# Side-chain requirements of a minibinder against RimP

A leucine at the start of a helix, with an aspartate beside it, marks the site examined here on the ribosome assembly cofactor RimP from an uncultured Alistipes species. The site continued across neighbouring strands and a loop to the C-terminal tail.

Target sequence, possibly one domain of the protein: MIDTEQITKIVEERMEGTDLFLVSVHRSPADELEIVVDSDTTVGLDACVELSRAVNEALEAEGEDVELTVCSAGVGRPLSLPRQYRKMVGRRVDVVTSDGGKLTAELADYSEPDGTLVLRYEEKVLPEGKKRKVLVVRERTVALQELASVCEHLDFK

Starting 67-residue minibinder: DFRLFEEFRKEAKKYKGEELRRFYKKFVRELMKMLEEVEDDEEKRRNLKQNYERAERFYAFLLKKQQ

Co-folded model of the target and the binder:
Amino acid sequence: MIDTEQITKIVEERMEGTDLFLVSVHRSPADELEIVVDSDTTVGLDACVELSRAVNEALEAEGEDVELTVCSAGVGRPLSLPRQYRKMVGRRVDVVTSDGGKLTAELADYSEPDGTLVLRYEEKVLPEGKKRKVLVVRERTVALQELASVCEHLDFK
Amino acid sequence: DFRLFEEFRKEAKKYKGEELRRFYKKFVRELMKMLEEVEDDEEKRRNLKQNYERAERFYAFLLKKQQ
Repeated sequence: MIDTEQITKIVEERMEGTDLFLVSVHRSPADELEIVVDSDTTVGLDACVELSRAVNEALEAEGEDVELTVCSAGVGRPLSLPRQYRKMVGRRVDVVTSDGGKLTAELADYSEPDGTLVLRYEEKVLPEGKKRKVLVVRERTVALQELASVCEHLDFK
Repeated sequence: DFRLFEEFRKEAKKYKGEELRRFYKKFVRELMKMLEEVEDDEEKRRNLKQNYERAERFYAFLLKKQQ
């Protein structure tokens, strides 16, 4: 039986020399194997096919009957790795705090040693004695521990 | 030509949670099979990749909407 460490080795060997990196390897009780990858740029369908072929060859060699899915971390998955946070600096993110608060902001900075993000966003504020709100740029430094999730922000038109 | 994406879009709306994830995984596996079967037609290969990209974005949209 091939374990997830062996699958990881196969996948990482095939990603050598590319900007792809492994996010997760998960084997379900229902004999489904999911491999999630990400990239500094984009994960294309070609990359998924090549990785799937390599892993399927290893599964066949071991006589395993497992349903394999190779997919992109892509859009919509919470960020989980330092490399993913670094990739998102300068881009917009959707943040959910541990207490359930929601915020869309630019990820202005990420500190791996400190485990913190700097979030930049606009807020409408009613100045004292005024009748019309104005936009104010805010920056907030938050610890990753305070956050439930951080995802790439998507504009759908 | 975005026929594959439109078919995915129409059907995917019917699913939530784990069923949506399973449907998306099945769709991606089918696209990968099609890509392997089309070796010498760069236009068809490009079309498959474009449909994949749109489907992935729409899938992310559905996941966010269902939170």

The binder's second and third helices met target Leu45 and Asp46, and the third also reached target Val75 and Phe156. At each step, a script applied one or more mutations to the running best. All structures and all changes in binding came from computation, not from experiment.

## Step 1. L35M/L48E/R57N

Binder Leu35 lay against target Leu45 and Asp46, binder Leu48 grazed the same leucine, and binder Arg57 hydrogen-bonded to the backbone of target Asp155. With all three replaced, predicted affinity fell, and the starting design was retained.

Met35 touched target Leu45 and Val49, Glu48 had no stable partner, and Asn57 only brushed target Phe156. The salt bridge from binder Glu36 to target Arg53 also disappeared. Lost polar contacts or a charge near the target leucine may have been responsible, but the mutations were not separated.

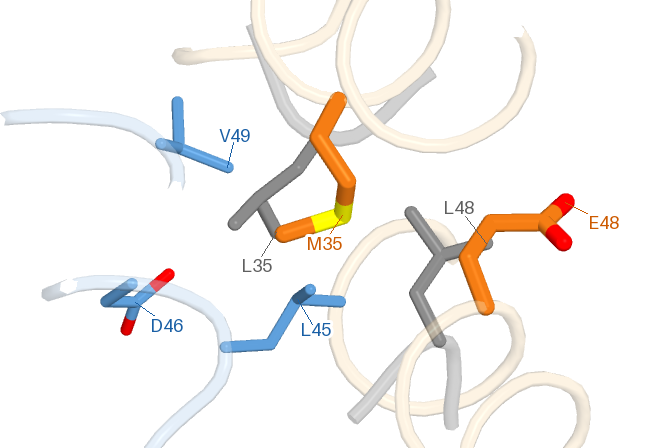
L35M and L48E near target Leu45, Asp46 and Val49, with old side chains in gray, new ones in orange and target residues in blue. Throughout, dashed lines are the polar contacts of just the one model drawn; a bond that most other predictions lack is treated as absent in the text.

## Step 2. R45L

Binder Arg45, in helix 3, formed a salt bridge with target Asp46. Its replacement was predicted to be deleterious and was discarded. The new leucine made no lasting target contact, so a charge pair was probably surrendered for little in return.

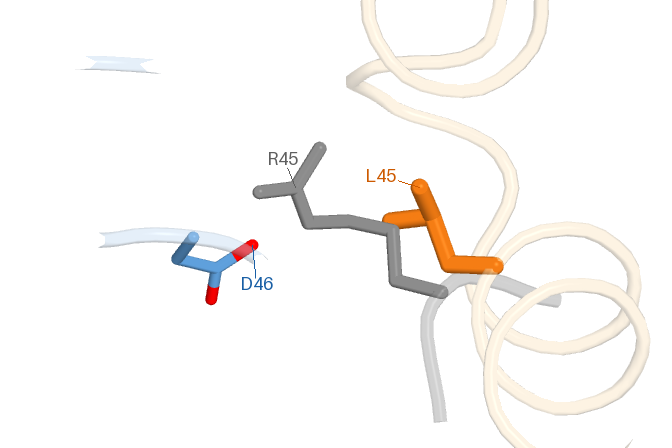
R45L beside target Asp46.

## Step 3. F61L

Late in helix 3, binder Phe61 rested on target Phe156. The mutation was predicted to be neutral, leaving the running best unchanged. Leucine touched both Leu154 and Phe156 of the target, which suggested that an aromatic ring was dispensable here.

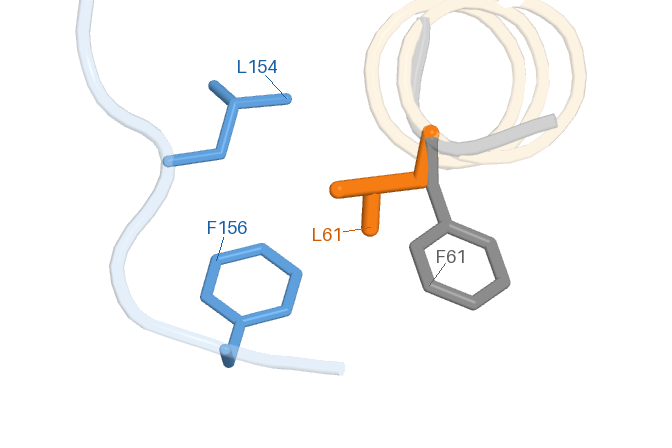
F61L with target Leu154 and Phe156.

## Step 4. E36D

Binder Glu36, in helix 2, leaned on target Val49 and paired with target Arg53. Computed binding hardly moved, and glutamate stayed. Aspartate preserved both interactions, apparently reaching far enough despite being one methylene shorter.

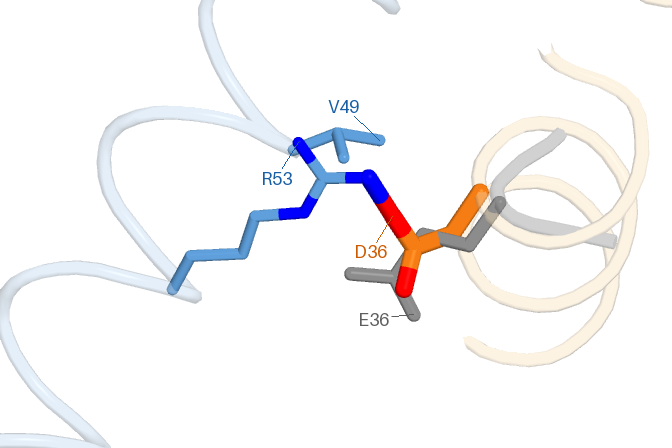
E36D with target Val49 and Arg53.

## Step 5. L35Y

Binder Leu35, which met target Leu45 and Asp46 from helix 2, was now mutated alone. Predicted affinity rose, and the variant became the running best.

Tyrosine kept both neighbours and added target Val49. Elsewhere, binder Arg57 settled against target Phe156, while binder Arg45 lost its bridge to target Asp46. The broad ring probably covered the target helix more fully, enough to outweigh that loss.

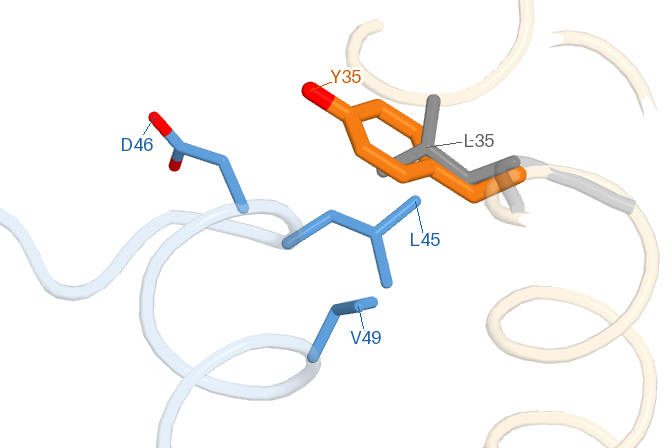
L35Y with target Leu45, Asp46 and Val49.

## Step 6. Y52M

Binder Tyr52, in helix 3, lay over target Gly44 and Leu45. The methionine variant was equivalent by the score and was not adopted. Met52 only skimmed target Leu45, but binder Tyr35 and Arg45 gained polar contacts with target Asp46, which may have offset the reduced packing.

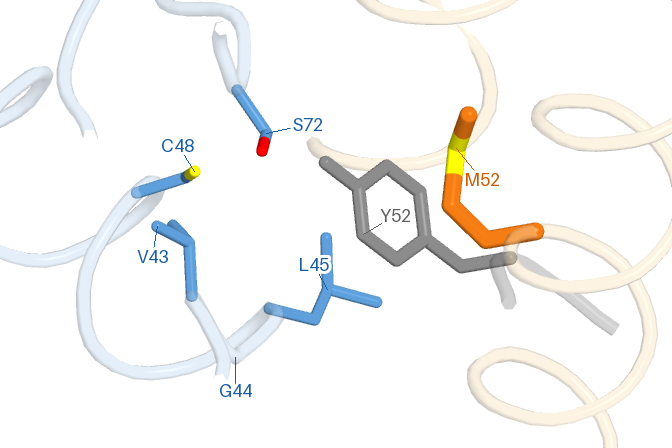
Y52M among target Val43, Gly44, Leu45, Cys48 and Ser72.

## Step 7. E56Q

Binder Glu56, midway along helix 3, hydrogen-bonded to target Ser72 and touched target Val75. Exchanging acid for amide left predicted affinity level, so glutamate remained. Glutamine kept only the valine contact, implying that the hydrogen bond offered little net benefit.

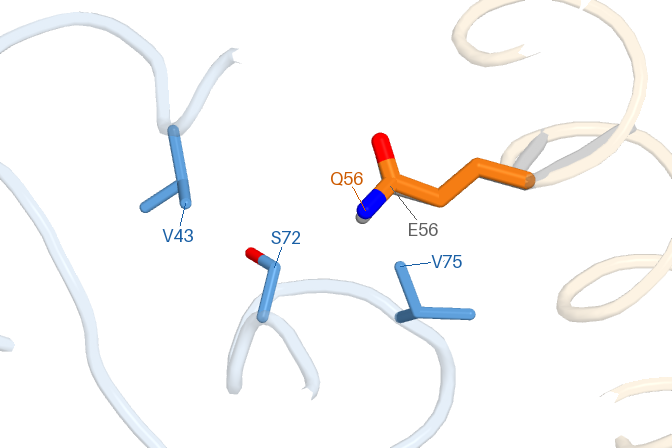
E56Q near target Val43, Ser72 and Val75.

## Step 8. F61M

Binder Phe61, still against target Phe156, was changed to methionine. Computed binding was about the same, and the mutation was not kept. Methionine maintained the contact, suggesting, as leucine had, that several sizeable nonpolar side chains could serve.

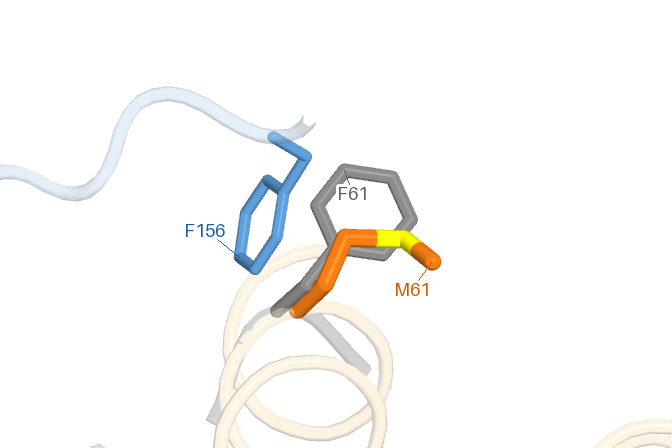
F61M beside target Phe156.

## Step 9. V28L

Binder Val28, in helix 2, scarcely reached Val70 on a target strand. With leucine in its place, computed binding went up, and V28L joined L35Y in the running best. Leu28 packed against target Cys71. Its extra length probably closed a gap, and the greater preference of leucine for helices may also have helped.

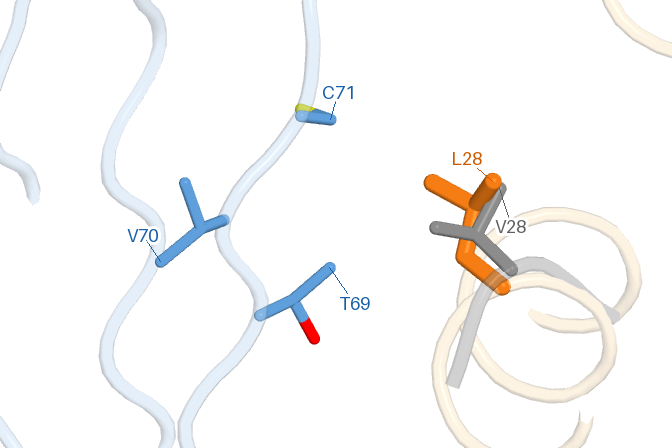
V28L with target Thr69, Val70 and Cys71.

## Step 10. E56Q

This mutation recurred in the Leu28 background, where binder Glu56 still hydrogen-bonded to target Ser72. It was again predicted to be neutral and was set aside. Gln56 lay against target Val75 instead, and binder Lys49 gained contact with target Leu45, in what appeared to be an even exchange.

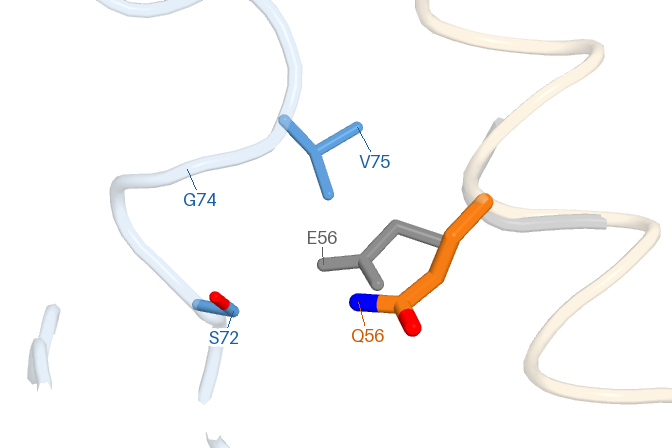
E56Q near target Ser72, Gly74 and Val75.

## Step 11. Y35R/E39R/Y52W

Binder Tyr35 covered target Leu45, Asp46 and Val49, binder Tyr52 covered target Gly44 and Leu45, and Glu39 sat in a binder loop without a regular partner. The triple mutant was inferior by the score and was dropped.

Arg35 kept the nonpolar contacts and formed a salt bridge with target Asp46, while binder Lys49 lost its own. Trp52 touched the same residues as tyrosine, and Arg39 remained unengaged. Losing the ring at position 35 merely to exchange one bridge for another was a plausible cost, though no mutation was isolated.

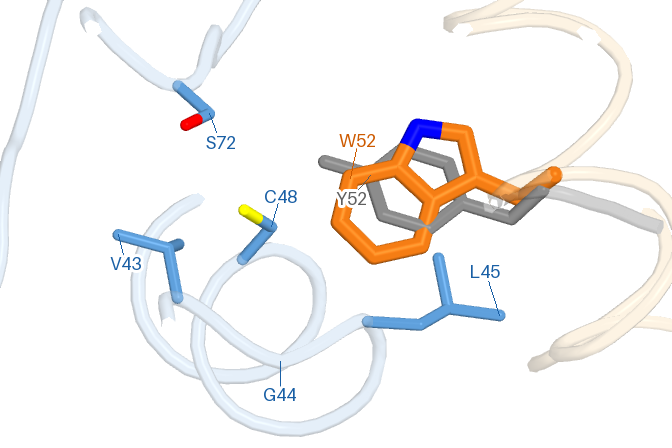
Y52W among target Val43, Gly44, Leu45, Cys48 and Ser72.

## Step 12. A60Q

Binder Ala60, in helix 3, set its methyl group against target Val75. Glutamine sent computed binding down and was rejected. It retained that contact, but binder Glu56 lost its hydrogen bond to target Ser72. The longer polar side chain may have disturbed a close fit against the target loop.

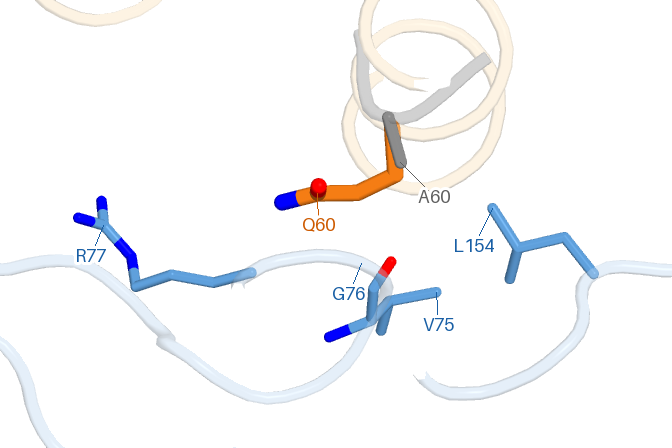
A60Q with target Val75, Gly76, Arg77 and Leu154.

## Step 13. A60K

The same alanine, facing target Val75, was next changed to lysine. This was predicted to be deleterious, and Ala60 stayed. Lysine touched target Gly74 as well as Val75, so the contacts alone did not explain the decline. Taken with A60Q, it suggested that long polar side chains suited this position poorly.

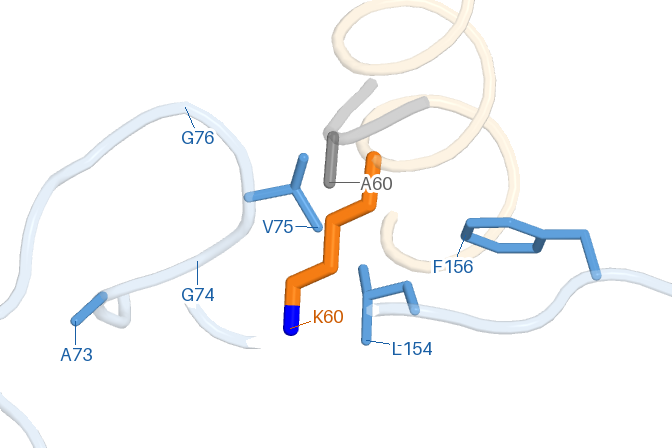
A60K amid target Ala73 to Gly76, Leu154 and Phe156.

## Step 14. K49Q

Binder Lys49, in helix 3, lay along target Asp46 and formed a salt bridge with it. Predicted affinity was essentially unchanged, and lysine was retained. Glutamine hydrogen-bonded to the backbone of target Leu45, perhaps compensating both for the bridge and for a lost contact between binder Tyr52 and target Gly44.

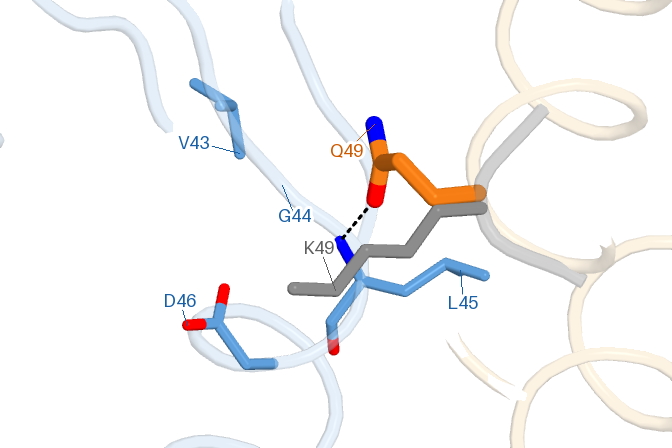
K49Q with target Val43, Gly44, Leu45 and Asp46.

## Step 15. L31A/E36L/E39D

In helix 2, binder Leu31 packed against target Leu45, and binder Glu36 touched target Val49 and paired with target Arg53. Glu39, in the binder loop, had no persistent contact. Predicted affinity fell sharply, and the running best stood.

Ala31 hardly reached target Leu45, Leu36 kept its neighbours without the charge pairing, and Asp39 stayed unengaged. More distant contacts with target Glu34, Ser72 and Phe156 also vanished. A cavity left by the binder leucine, together with the missing bridge, may have unsettled the whole interface, but the share of each mutation was unresolved.

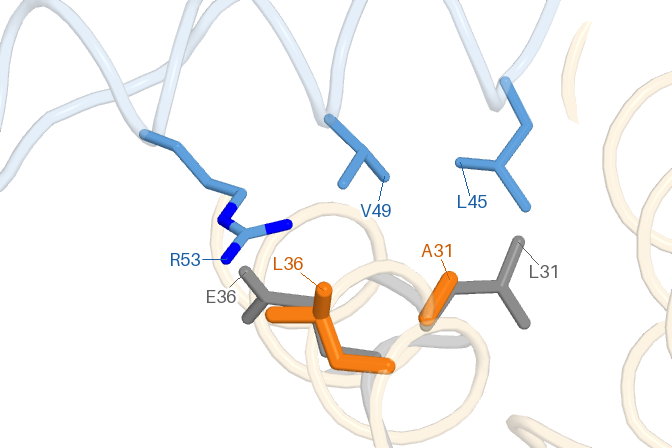
E36L and L31A with target Leu45, Val49 and Arg53.

## Step 16. L4I/E56Q/Y59T

Neither binder Leu4, in helix 1, nor binder Tyr59, in helix 3, touched the target consistently, whereas binder Glu56 hydrogen-bonded to target Ser72. The combination was superior by the score, and all three mutations were carried forward.

Gln56 and Thr59 both met target Val75, while Ile4 made no stable contact. Binder Arg21 gained hydrogen bonds to the backbone of target Val75 and Gly76, and binder Phe5 reached target Phe156. The smaller residue at position 59 may have let the target loop approach more closely. Because E56Q alone had twice been predicted neutral, the gain probably required at least one of the other two mutations.

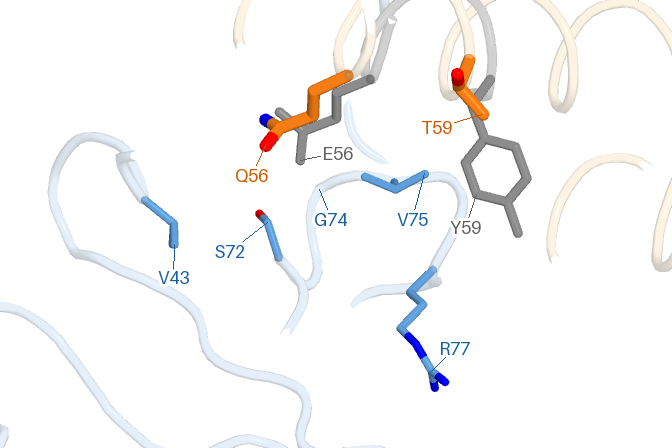
E56Q and Y59T near target Val43, Ser72, Gly74, Val75 and Arg77.

## The resulting design and the preferences of the site

The best design overall carried L4I/V28L/L35Y/E56Q/Y59T. It was far superior to the start by the score, and its interface was predicted with confidence.

Final sequence: DFRIFEEFRKEAKKYKGEELRRFYKKFLRELMKMYEEVEDDEEKRRNLKQNYERAQRFTAFLLKKQQ

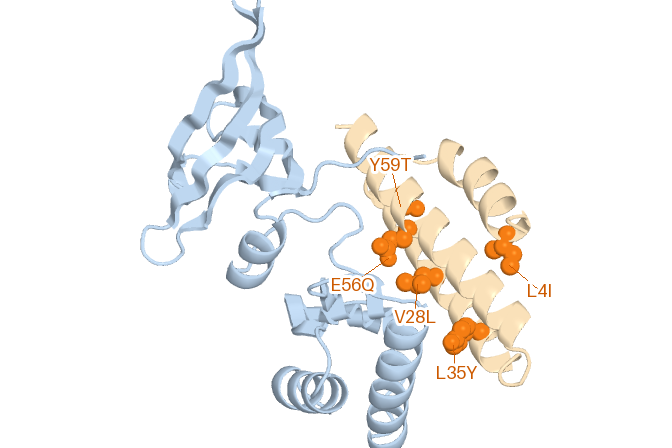
The final complex, with the target in pale blue, the binder in pale orange and side chains that differ from the start as orange spheres.

On binder helix 2, the predictions favored broad nonpolar coverage: tyrosine at position 35 over target Leu45, Asp46 and Val49, and leucine at 28 reaching target Cys71. Binder Leu31 and Met32 completed this patch, although neither was varied alone. Charged binder residues bordered it, with Lys25, Arg29 and Lys49 pairing with target Glu34, Glu67 and Asp46, respectively. Glutamine was tolerated at binder position 49, and either acid at 36.

On helix 3, the predictions favored a small alanine at position 60 against target Val75, flanked by Gln56 and Thr59, whose benefit appeared only in combination with L4I. Position 61 accepted phenylalanine, leucine or methionine against target Phe156.

The predictions argued against long polar side chains at binder position 60, and against leucine in place of binder Arg45 while it bridged to target Asp46. Less certainly, because these mutations came in groups, they also disfavored shortening binder Leu31, removing the acid at 36, or placing methionine or arginine at 35.